The target was thioredoxin: MKIEIYGTGCAKCRKLYQMVTETVKEMGVQAEVVKIEDLQAMMDKGVMITPALFINGEAVSAGRVPKKEEIVRMIKGDDN

The starting design was an antibody Fv, numbered sequentially along each chain: VH: QVQLQESGPGLVKPSQTLSLTCSFSGFSLSSSRVAVGWIRQPSGKGLEWLAYIYSNDNKDYNPSLKSRLTISKDTSKNQVSLKITSVTAADTAVYFCARVILHTFDYWGQGTLVTVSS VL: DIQMTQSTSSLSASVGDRVTITCRASQRINKWLAWYQQKPGKAVKLLIYYASLLESGVPSRFSGSGSGTDYTLTISSLQQEDFATYFCQQAYDVPATFGQGTKLEIK

Computed backbone of the complex, before any changes:
């Protein structure tokens, strides 16, 4: 599982990275969590609003820090 | 071609609510990952950011004015609205709306003057 | 909040001059800085984003540089149409904040 967080490195971006990292560890999920702060990478990915959260290449949030229970649901990937 | 234009009341009395509308063309807030923001400039002074509204309806407000600000959008009309409650003379300014990409304002309206006076 | 300081409020120059305008942030902003041009009665124009990238349609005589807290806008050969007020803005964090502006006047 690959989880990507695009952002400038501001307060929202740091909070989101910390919450995702902690949540993955608590769930026992094997995931690579990466921070992407490079402008060219954002442009190539089509990211225009930060922070932006991607799970396995799919955009799951932008412009906010989701609650922990939302992050858990996003990582589980339920079809419902 | 991206264009934005502000409209407002021109004159507002103290304690009333100031309502502003930004009408735009050349982009949409319905399905894009952009935002629209409001910035104001009192006469002979600097620029002050007020609020963002994002295409996904998330919002950010300037914390110094947050209790008085409400931003909203009407995606079918390509419009964004800003309300400022309980206005005083300190709210007299030129008000701009602008398109926002990665917290940068790439296209601006011409601005509309709002005067708060008895 | 991140405060943006333009130490010079006005600057006089002649057509053909090389002009440099400075901007300082109260903390590191990782090149998330934009430059704008404002003329009376006209829409504000984005010149530079990400400290050094030129916005489409902006003349190549405009350039930006800097990192950390210290940033500059340079006009390599000033033209008649460049007399305006110039603002920096940090795009690093919310709230967005602007420098107070530098008015570039004809000498």
């Amino acid at each position: 599982m690959k989880i990507e967080i695009y952002g400038t490195g501001c307060a929202k971006c740091r909070k989101l990275y910390q919450m995702v990292t902690e949540t993955v560890k608590e769930m026992g999920v094997q995931a690579e969590v990466v921070k992407i702060e490079d402008l060219q990478a954002m442009m190539d990915k089509g990211v225009m609003i930060t922070p932006a959260l991607f799970i396995n290449g799919e955009a799951v949030s932008a412009g906010r820090v989701p609650k922990k229970e939302e992050i858990v649901r996003m990582i589980k990937g339920d079809d419902n | 071609q991206v264009q934005l234009q502000e409209s407002g009341p021109g004159l507002v009395k103290p304690s009333q609510t100031l309502s502003l509308t930004c009408s735009f063309s050349g982009f949409s807030l319905s399905s894009s990952r952009v935002a629209v923001g409001w910035i104001r400039q009192p006469s002979g002074k600097g620029l002050e950011w007020l609020a963002y509204i994002y295409s996904n309806d998330n919002k950010d407000y300037n914390p110094s004015l947050k209790s008085r600000l409400t931003i909203s959008k009407d995606t079918s009309k390509n419009q964004v609205s800003l309300k400022i409650t309980s206005v005083t003379a300190a709210d007299t300014a030129v008000y701009f709306c602008a398109r926002v990409i990665l917290h940068t304002f790439d296209y601006w309206g011409q601005g509309t003057l709002v005067t708060v006076s008895s | 909040d991140i405060q943006m300081t333009q130490s010079t409020s006005s600057l006089s120059a002649s057509v053909g001059d090389r002009v440099t305008i400075t901007c300082r942030a109260s903390q590191r902003i990782n090149k998330w800085l934009a430059w704008y041009q404002q003329k009376p009665g006209k829409a504000v124009k984005l010149l530079i984003y990400y400290a050094s990238l030129l916005e489409s349609g902006v003349p190549s005589r405009f350039s930006g540089s800097g990192s950390g807290t210290d940033y500059t806008l340079t006009i390599s050969s000033l033209q008649q149409e460049d007399f305006a007020t110039y603002f920096c803005q940090q795009a690093y964090d919310v709230p967005a904040t602007f420098g107070q502006g530098t008015k570039l006047e004809i000498k």

All structures and shifts in binding were computed predictions, and none was checked by experiment.

The first variant had arginine in place of heavy His103 and phenylalanine in place of light Tyr92. It was predicted to bind better and became the running best. Oddly, both mutations gave up hydrogen bonds, the histidine's to target Thr50 and the tyrosine's to the backbone of target Gly9. But phenylalanine still lay along target Thr8, Gly9 and Cys10, and light Asn30 and Asp93 gained hydrogen bonds to the target backbone, which may have compensated.

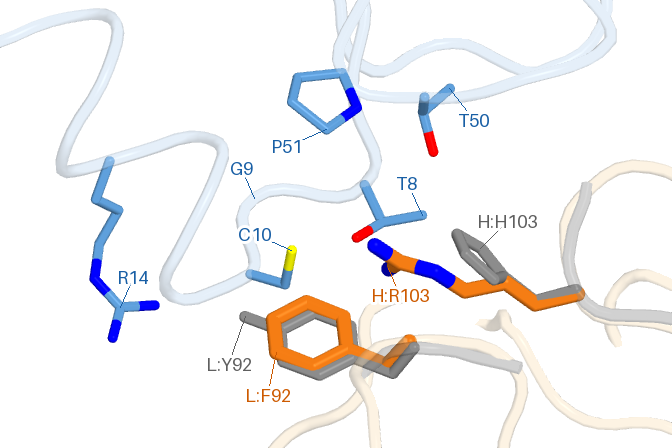
Light Tyr92 and heavy His103 (gray) are replaced by phenylalanine and arginine (orange) near target Thr8, Gly9, Cys10 and Thr50 (blue). These views use one predicted model apiece and draw its polar contacts as dashes; the text goes by what most predictions agree on, which may be fewer bonds.

Next came lysine in place of heavy Val34, glutamate in place of light Tyr49 and leucine in place of light Ala91. Predicted binding was far weaker, and no reliable complex emerged. The original residues had bordered target Ile49, Leu39 and Thr8, so charge or bulk may have suited those largely nonpolar neighbours poorly.

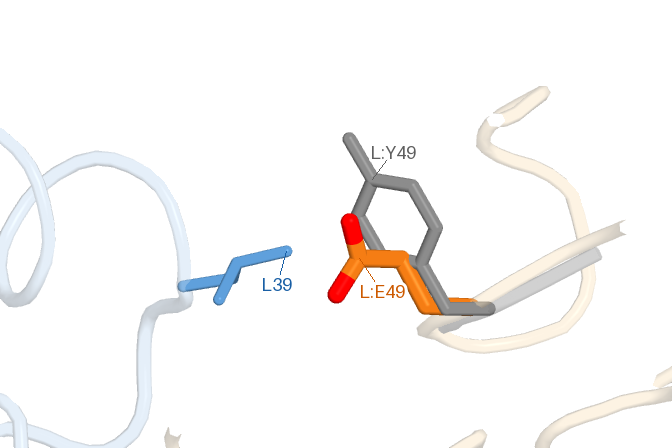
Glutamate in place of light Tyr49, with target Leu39.

With serines in place of heavy Ala35 and light Ala51, the antibody was expected to be a weaker binder than the running best. Neither alanine had steadily touched the target, and heavy Ser35 only grazed target Ile49. The cost was perhaps indirect: light Tyr49 stopped packing against target Leu39, and light Asp93 lost its hydrogen bond.

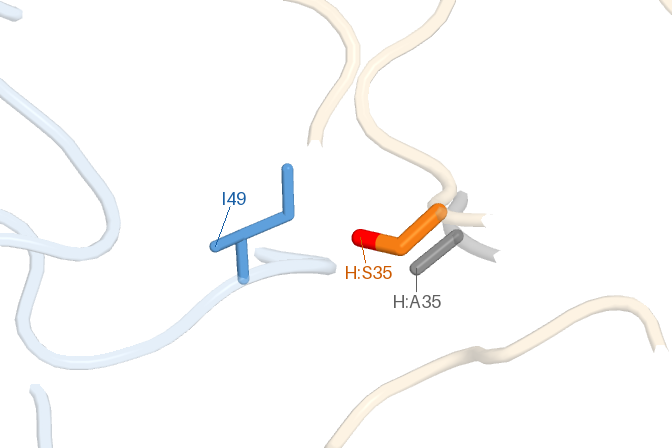
Serine in place of heavy Ala35, with target Ile49.

Tyrosine in place of heavy Arg33, together with glutamine in place of light Trp32, was predicted to diminish binding. Tyrosine still met target Met48 but lacked arginine's hydrogen bond to the backbone of target Gly46. Tryptophan had covered target Thr8, Leu39 and Met42, whereas glutamine reached only the threonine. Either loss could have mattered.

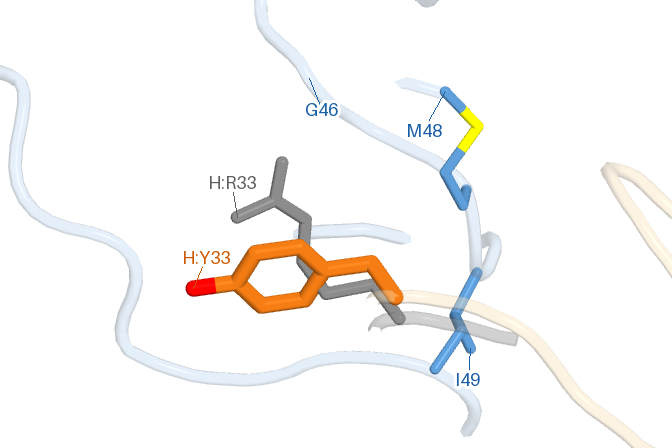
Tyrosine in place of heavy Arg33, with target Gly46, Met48 and Ile49.

Another variant put threonines in place of heavy Ile101 and light Pro95, and serine in place of light Ala51. Predicted binding was essentially unchanged, so the running best stayed. Heavy Thr101 rested against target Met48 as the similarly branched isoleucine had. Elsewhere, a new contact with target Lys12 may have offset losses at target Cys10, Met42 and Ala62.

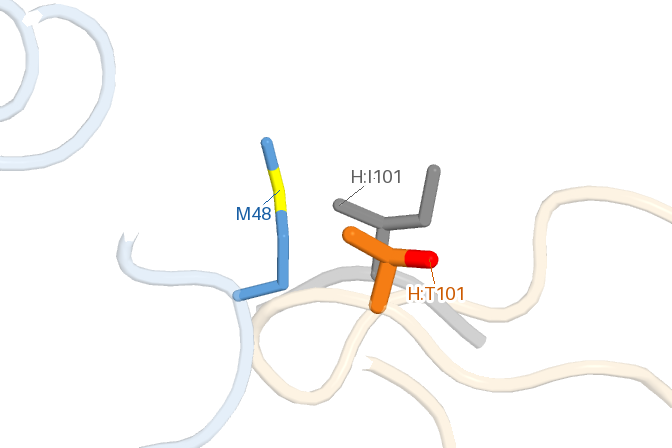
Threonine in place of heavy Ile101, with target Met48.

Then came serine in place of heavy Asp60, threonine in place of heavy Ile101 and tyrosine in place of light Phe92. This variant was predicted to bind far worse and could not be placed confidently on the target. The threonine and tyrosine had each been accommodated before, so suspicion fell on removing the aspartate's salt bridge to target Lys12.

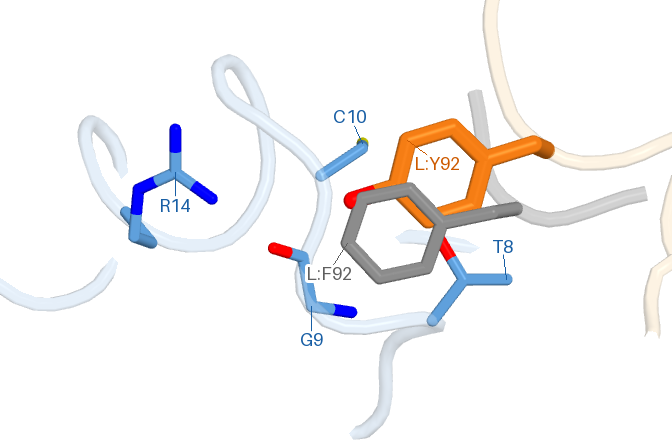
Tyrosine in place of light Phe92, with target Thr8, Gly9 and Cys10.

Threonine in place of heavy Ser31, with serines in place of heavy Asp60 and light Phe92, gave weaker predicted binding. The antibody adopted a different pose, in which none of the new residues made steady contact. Losing both the salt bridge and the ring against target Thr8 to Cys10 probably removed anchors for the old orientation.

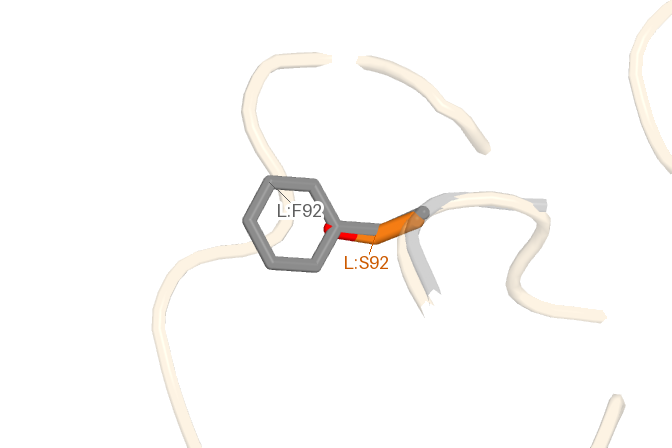
Serine in place of light Phe92, with the old binder laid onto the new pose and no target residue near enough to draw.

Serine in place of light Ala51 and glutamate in place of light Leu53 were together predicted to boost binding, and both joined the running best. The contacts did not explain why. Light position 51 still had no steady partner, and the glutamate merely brushed target Leu39, as the leucine had.

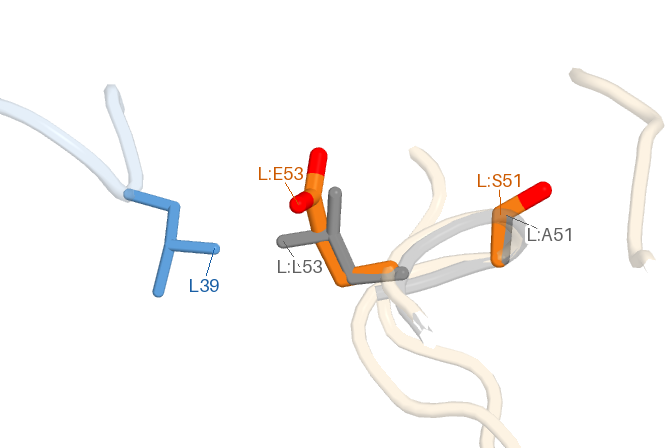
Serine and glutamate in place of light Ala51 and Leu53, with target Leu39.

On that background came glutamine in place of heavy Asn58, histidine in place of light Trp32 and isoleucine in place of light Tyr50. The result was expected to be a much weaker binder. Heavy Gln58 and Arg103 gained hydrogen bonds, and isoleucine kept contact with target Leu39. Histidine, however, no longer covered target Leu39 and Met42, suggesting that extra polar contacts could not replace a broad hydrophobic face.

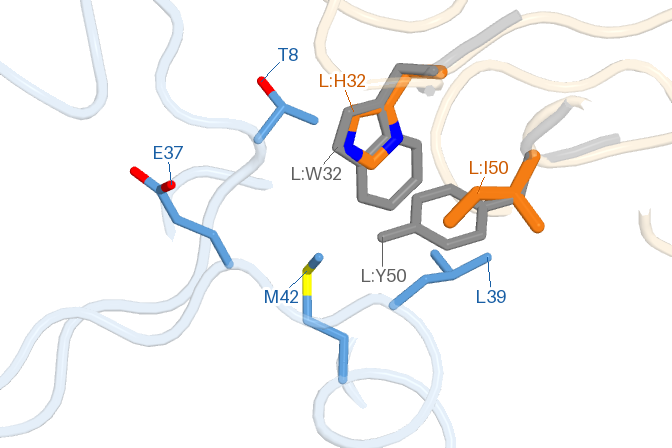
Histidine and isoleucine in place of light Trp32 and Tyr50, with target Thr8, Leu39 and Met42.

A variant with phenylalanine in place of heavy Val34, tryptophan in place of light Tyr49 and leucine in place of light Phe92 was predicted to bind worse. Tryptophan extended to target Met43 and heavy Arg103 gained contacts, but leucine lost the packing against target Cys10. A flat ring may have fitted that loop better than a branched side chain, though the added bulk elsewhere could also have hurt.

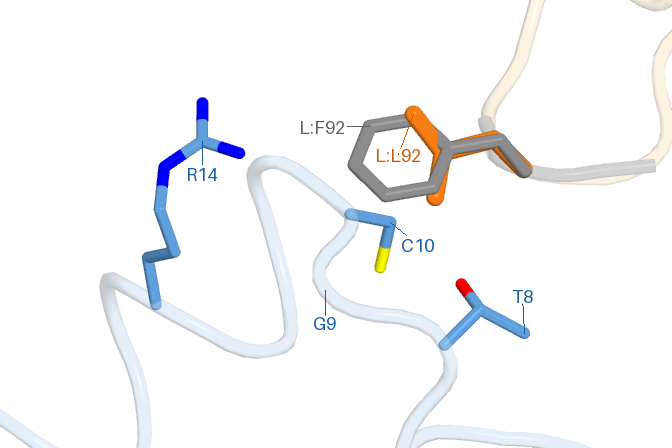
Leucine in place of light Phe92, with target Thr8, Gly9 and Cys10.

With tryptophan in place of heavy Val34 and glutamines in place of heavy Asn58 and light Trp32, predicted binding was weaker. Light Gln32 again failed to cover target Leu39 and Met42, the new tryptophan found no steady partner, and heavy Asp60 lost its salt bridge. New hydrogen bonds from heavy Arg103 to target Thr50 apparently did not make up the difference.

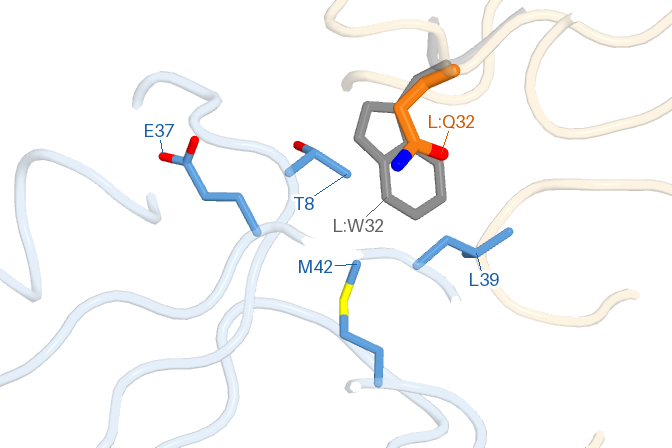
Glutamine in place of light Trp32, with target Thr8, Leu39 and Met42.

Lysine in place of heavy Ser32, threonine in place of heavy Ile101 and glycine in place of light Ala91 were predicted to diminish binding sharply. The contacts offered little explanation. Lysine just reached target Ile49, threonine still met target Met48, and glycine, like alanine, skimmed target Thr8.

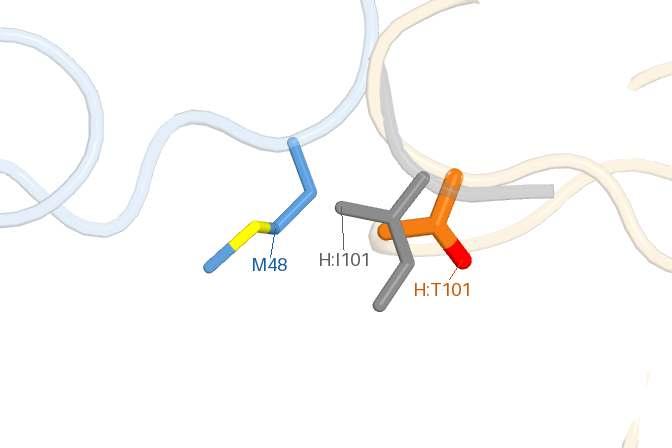
Threonine in place of heavy Ile101, with target Met48.

The next variant carried serine in place of heavy Ala35 and arginine in place of light Pro95, and was predicted to bind far worse. Neither position held steady contact before or after, yet the pose shifted and light Asp93 lost its packing on target Cys10. Threonine had been tolerated at light 95, so arginine's size or charge may have disturbed the loop.

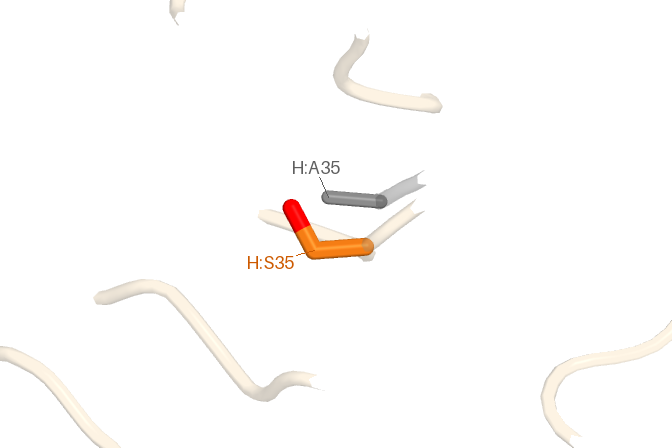
Serine in place of heavy Ala35, with no target residue near enough to draw.

Serine in place of heavy Ala35, methionine in place of heavy Val36 and threonine in place of heavy Ile101 gave stronger predicted binding, and all three entered the running best. The serine and threonine only grazed target Ile49 and Met48, and the methionine had no steady contact. Heavy Arg33, however, regained its hydrogen bond to the backbone of target Gly46. A subtle loop adjustment was plausible, but no single mutation could take the credit.

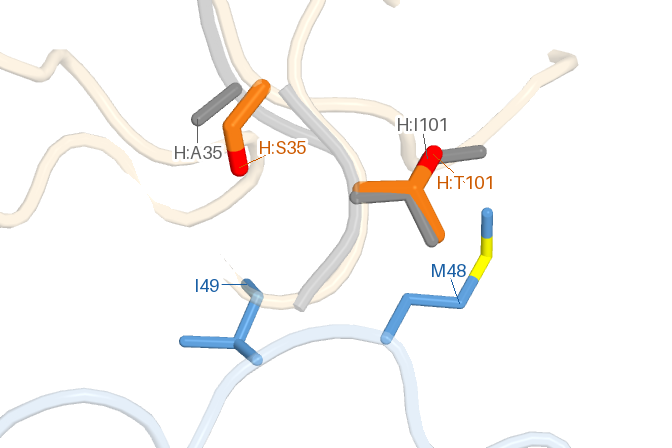
Serine and threonine in place of heavy Ala35 and Ile101, with target Met48 and Ile49.

From there, serine in place of heavy Asn58, lysine in place of heavy Thr101 and alanine in place of heavy Leu102 made predicted binding far weaker. No trustworthy pose remained. Leucine had nestled against target Met42 and Met48, and asparagine had engaged target Ala62 and Arg64. Trimming both while adding a charge near the methionines probably undermined that side of the interface.

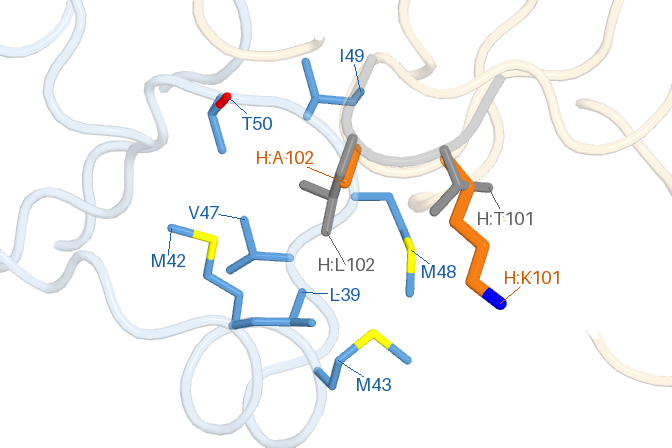
Lysine and alanine in place of heavy Thr101 and Leu102, with target Met42, Met48 and Ile49.

The overall best therefore carried heavy Ser35, Met36, Thr101 and Arg103, with light Ser51, Glu53 and Phe92. It was expected to be a much stronger binder than the starting design, and its interface was modelled with confidence.

Its sequence was: VH: QVQLQESGPGLVKPSQTLSLTCSFSGFSLSSSRVSMGWIRQPSGKGLEWLAYIYSNDNKDYNPSLKSRLTISKDTSKNQVSLKITSVTAADTAVYFCARVTLRTFDYWGQGTLVTVSS VL: DIQMTQSTSSLSASVGDRVTITCRASQRINKWLAWYQQKPGKAVKLLIYYSSELESGVPSRFSGSGSGTDYTLTISSLQQEDFATYFCQQAFDVPATFGQGTKLEIK

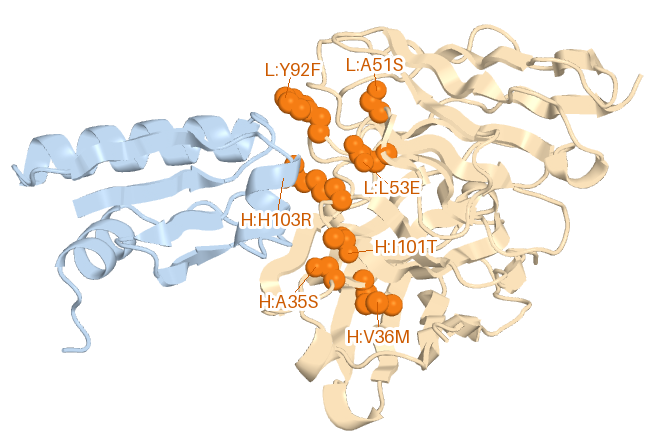
The final complex, with thioredoxin pale blue, the antibody pale orange and the mutated side chains as orange spheres.

So what did thioredoxin want from a binder? The predictions favored broad hydrophobic cover for target Leu39, Met42 and Met48, supplied by tryptophan at light 32, tyrosines at light 49 and 50, and leucine at heavy 102. They also favored an aromatic ring at light 92 along target Thr8 to Cys10, and an acid at heavy 60 facing target Lys12. Around these, heavy Arg33, Asn56, Asn58 and Arg103 and light Asn30 and Asp93 offered hydrogen bonds to the target backbone.

The predictions disfavored combinations that shrank light Trp32, light Phe92 or heavy Leu102, removed the salt bridge, enlarged heavy Val34, or put charge at light 49, light 95 or heavy 101. The gains came from grouped mutations that preserved the main packing, while extra hydrogen bonds alone were no promise of stronger predicted binding.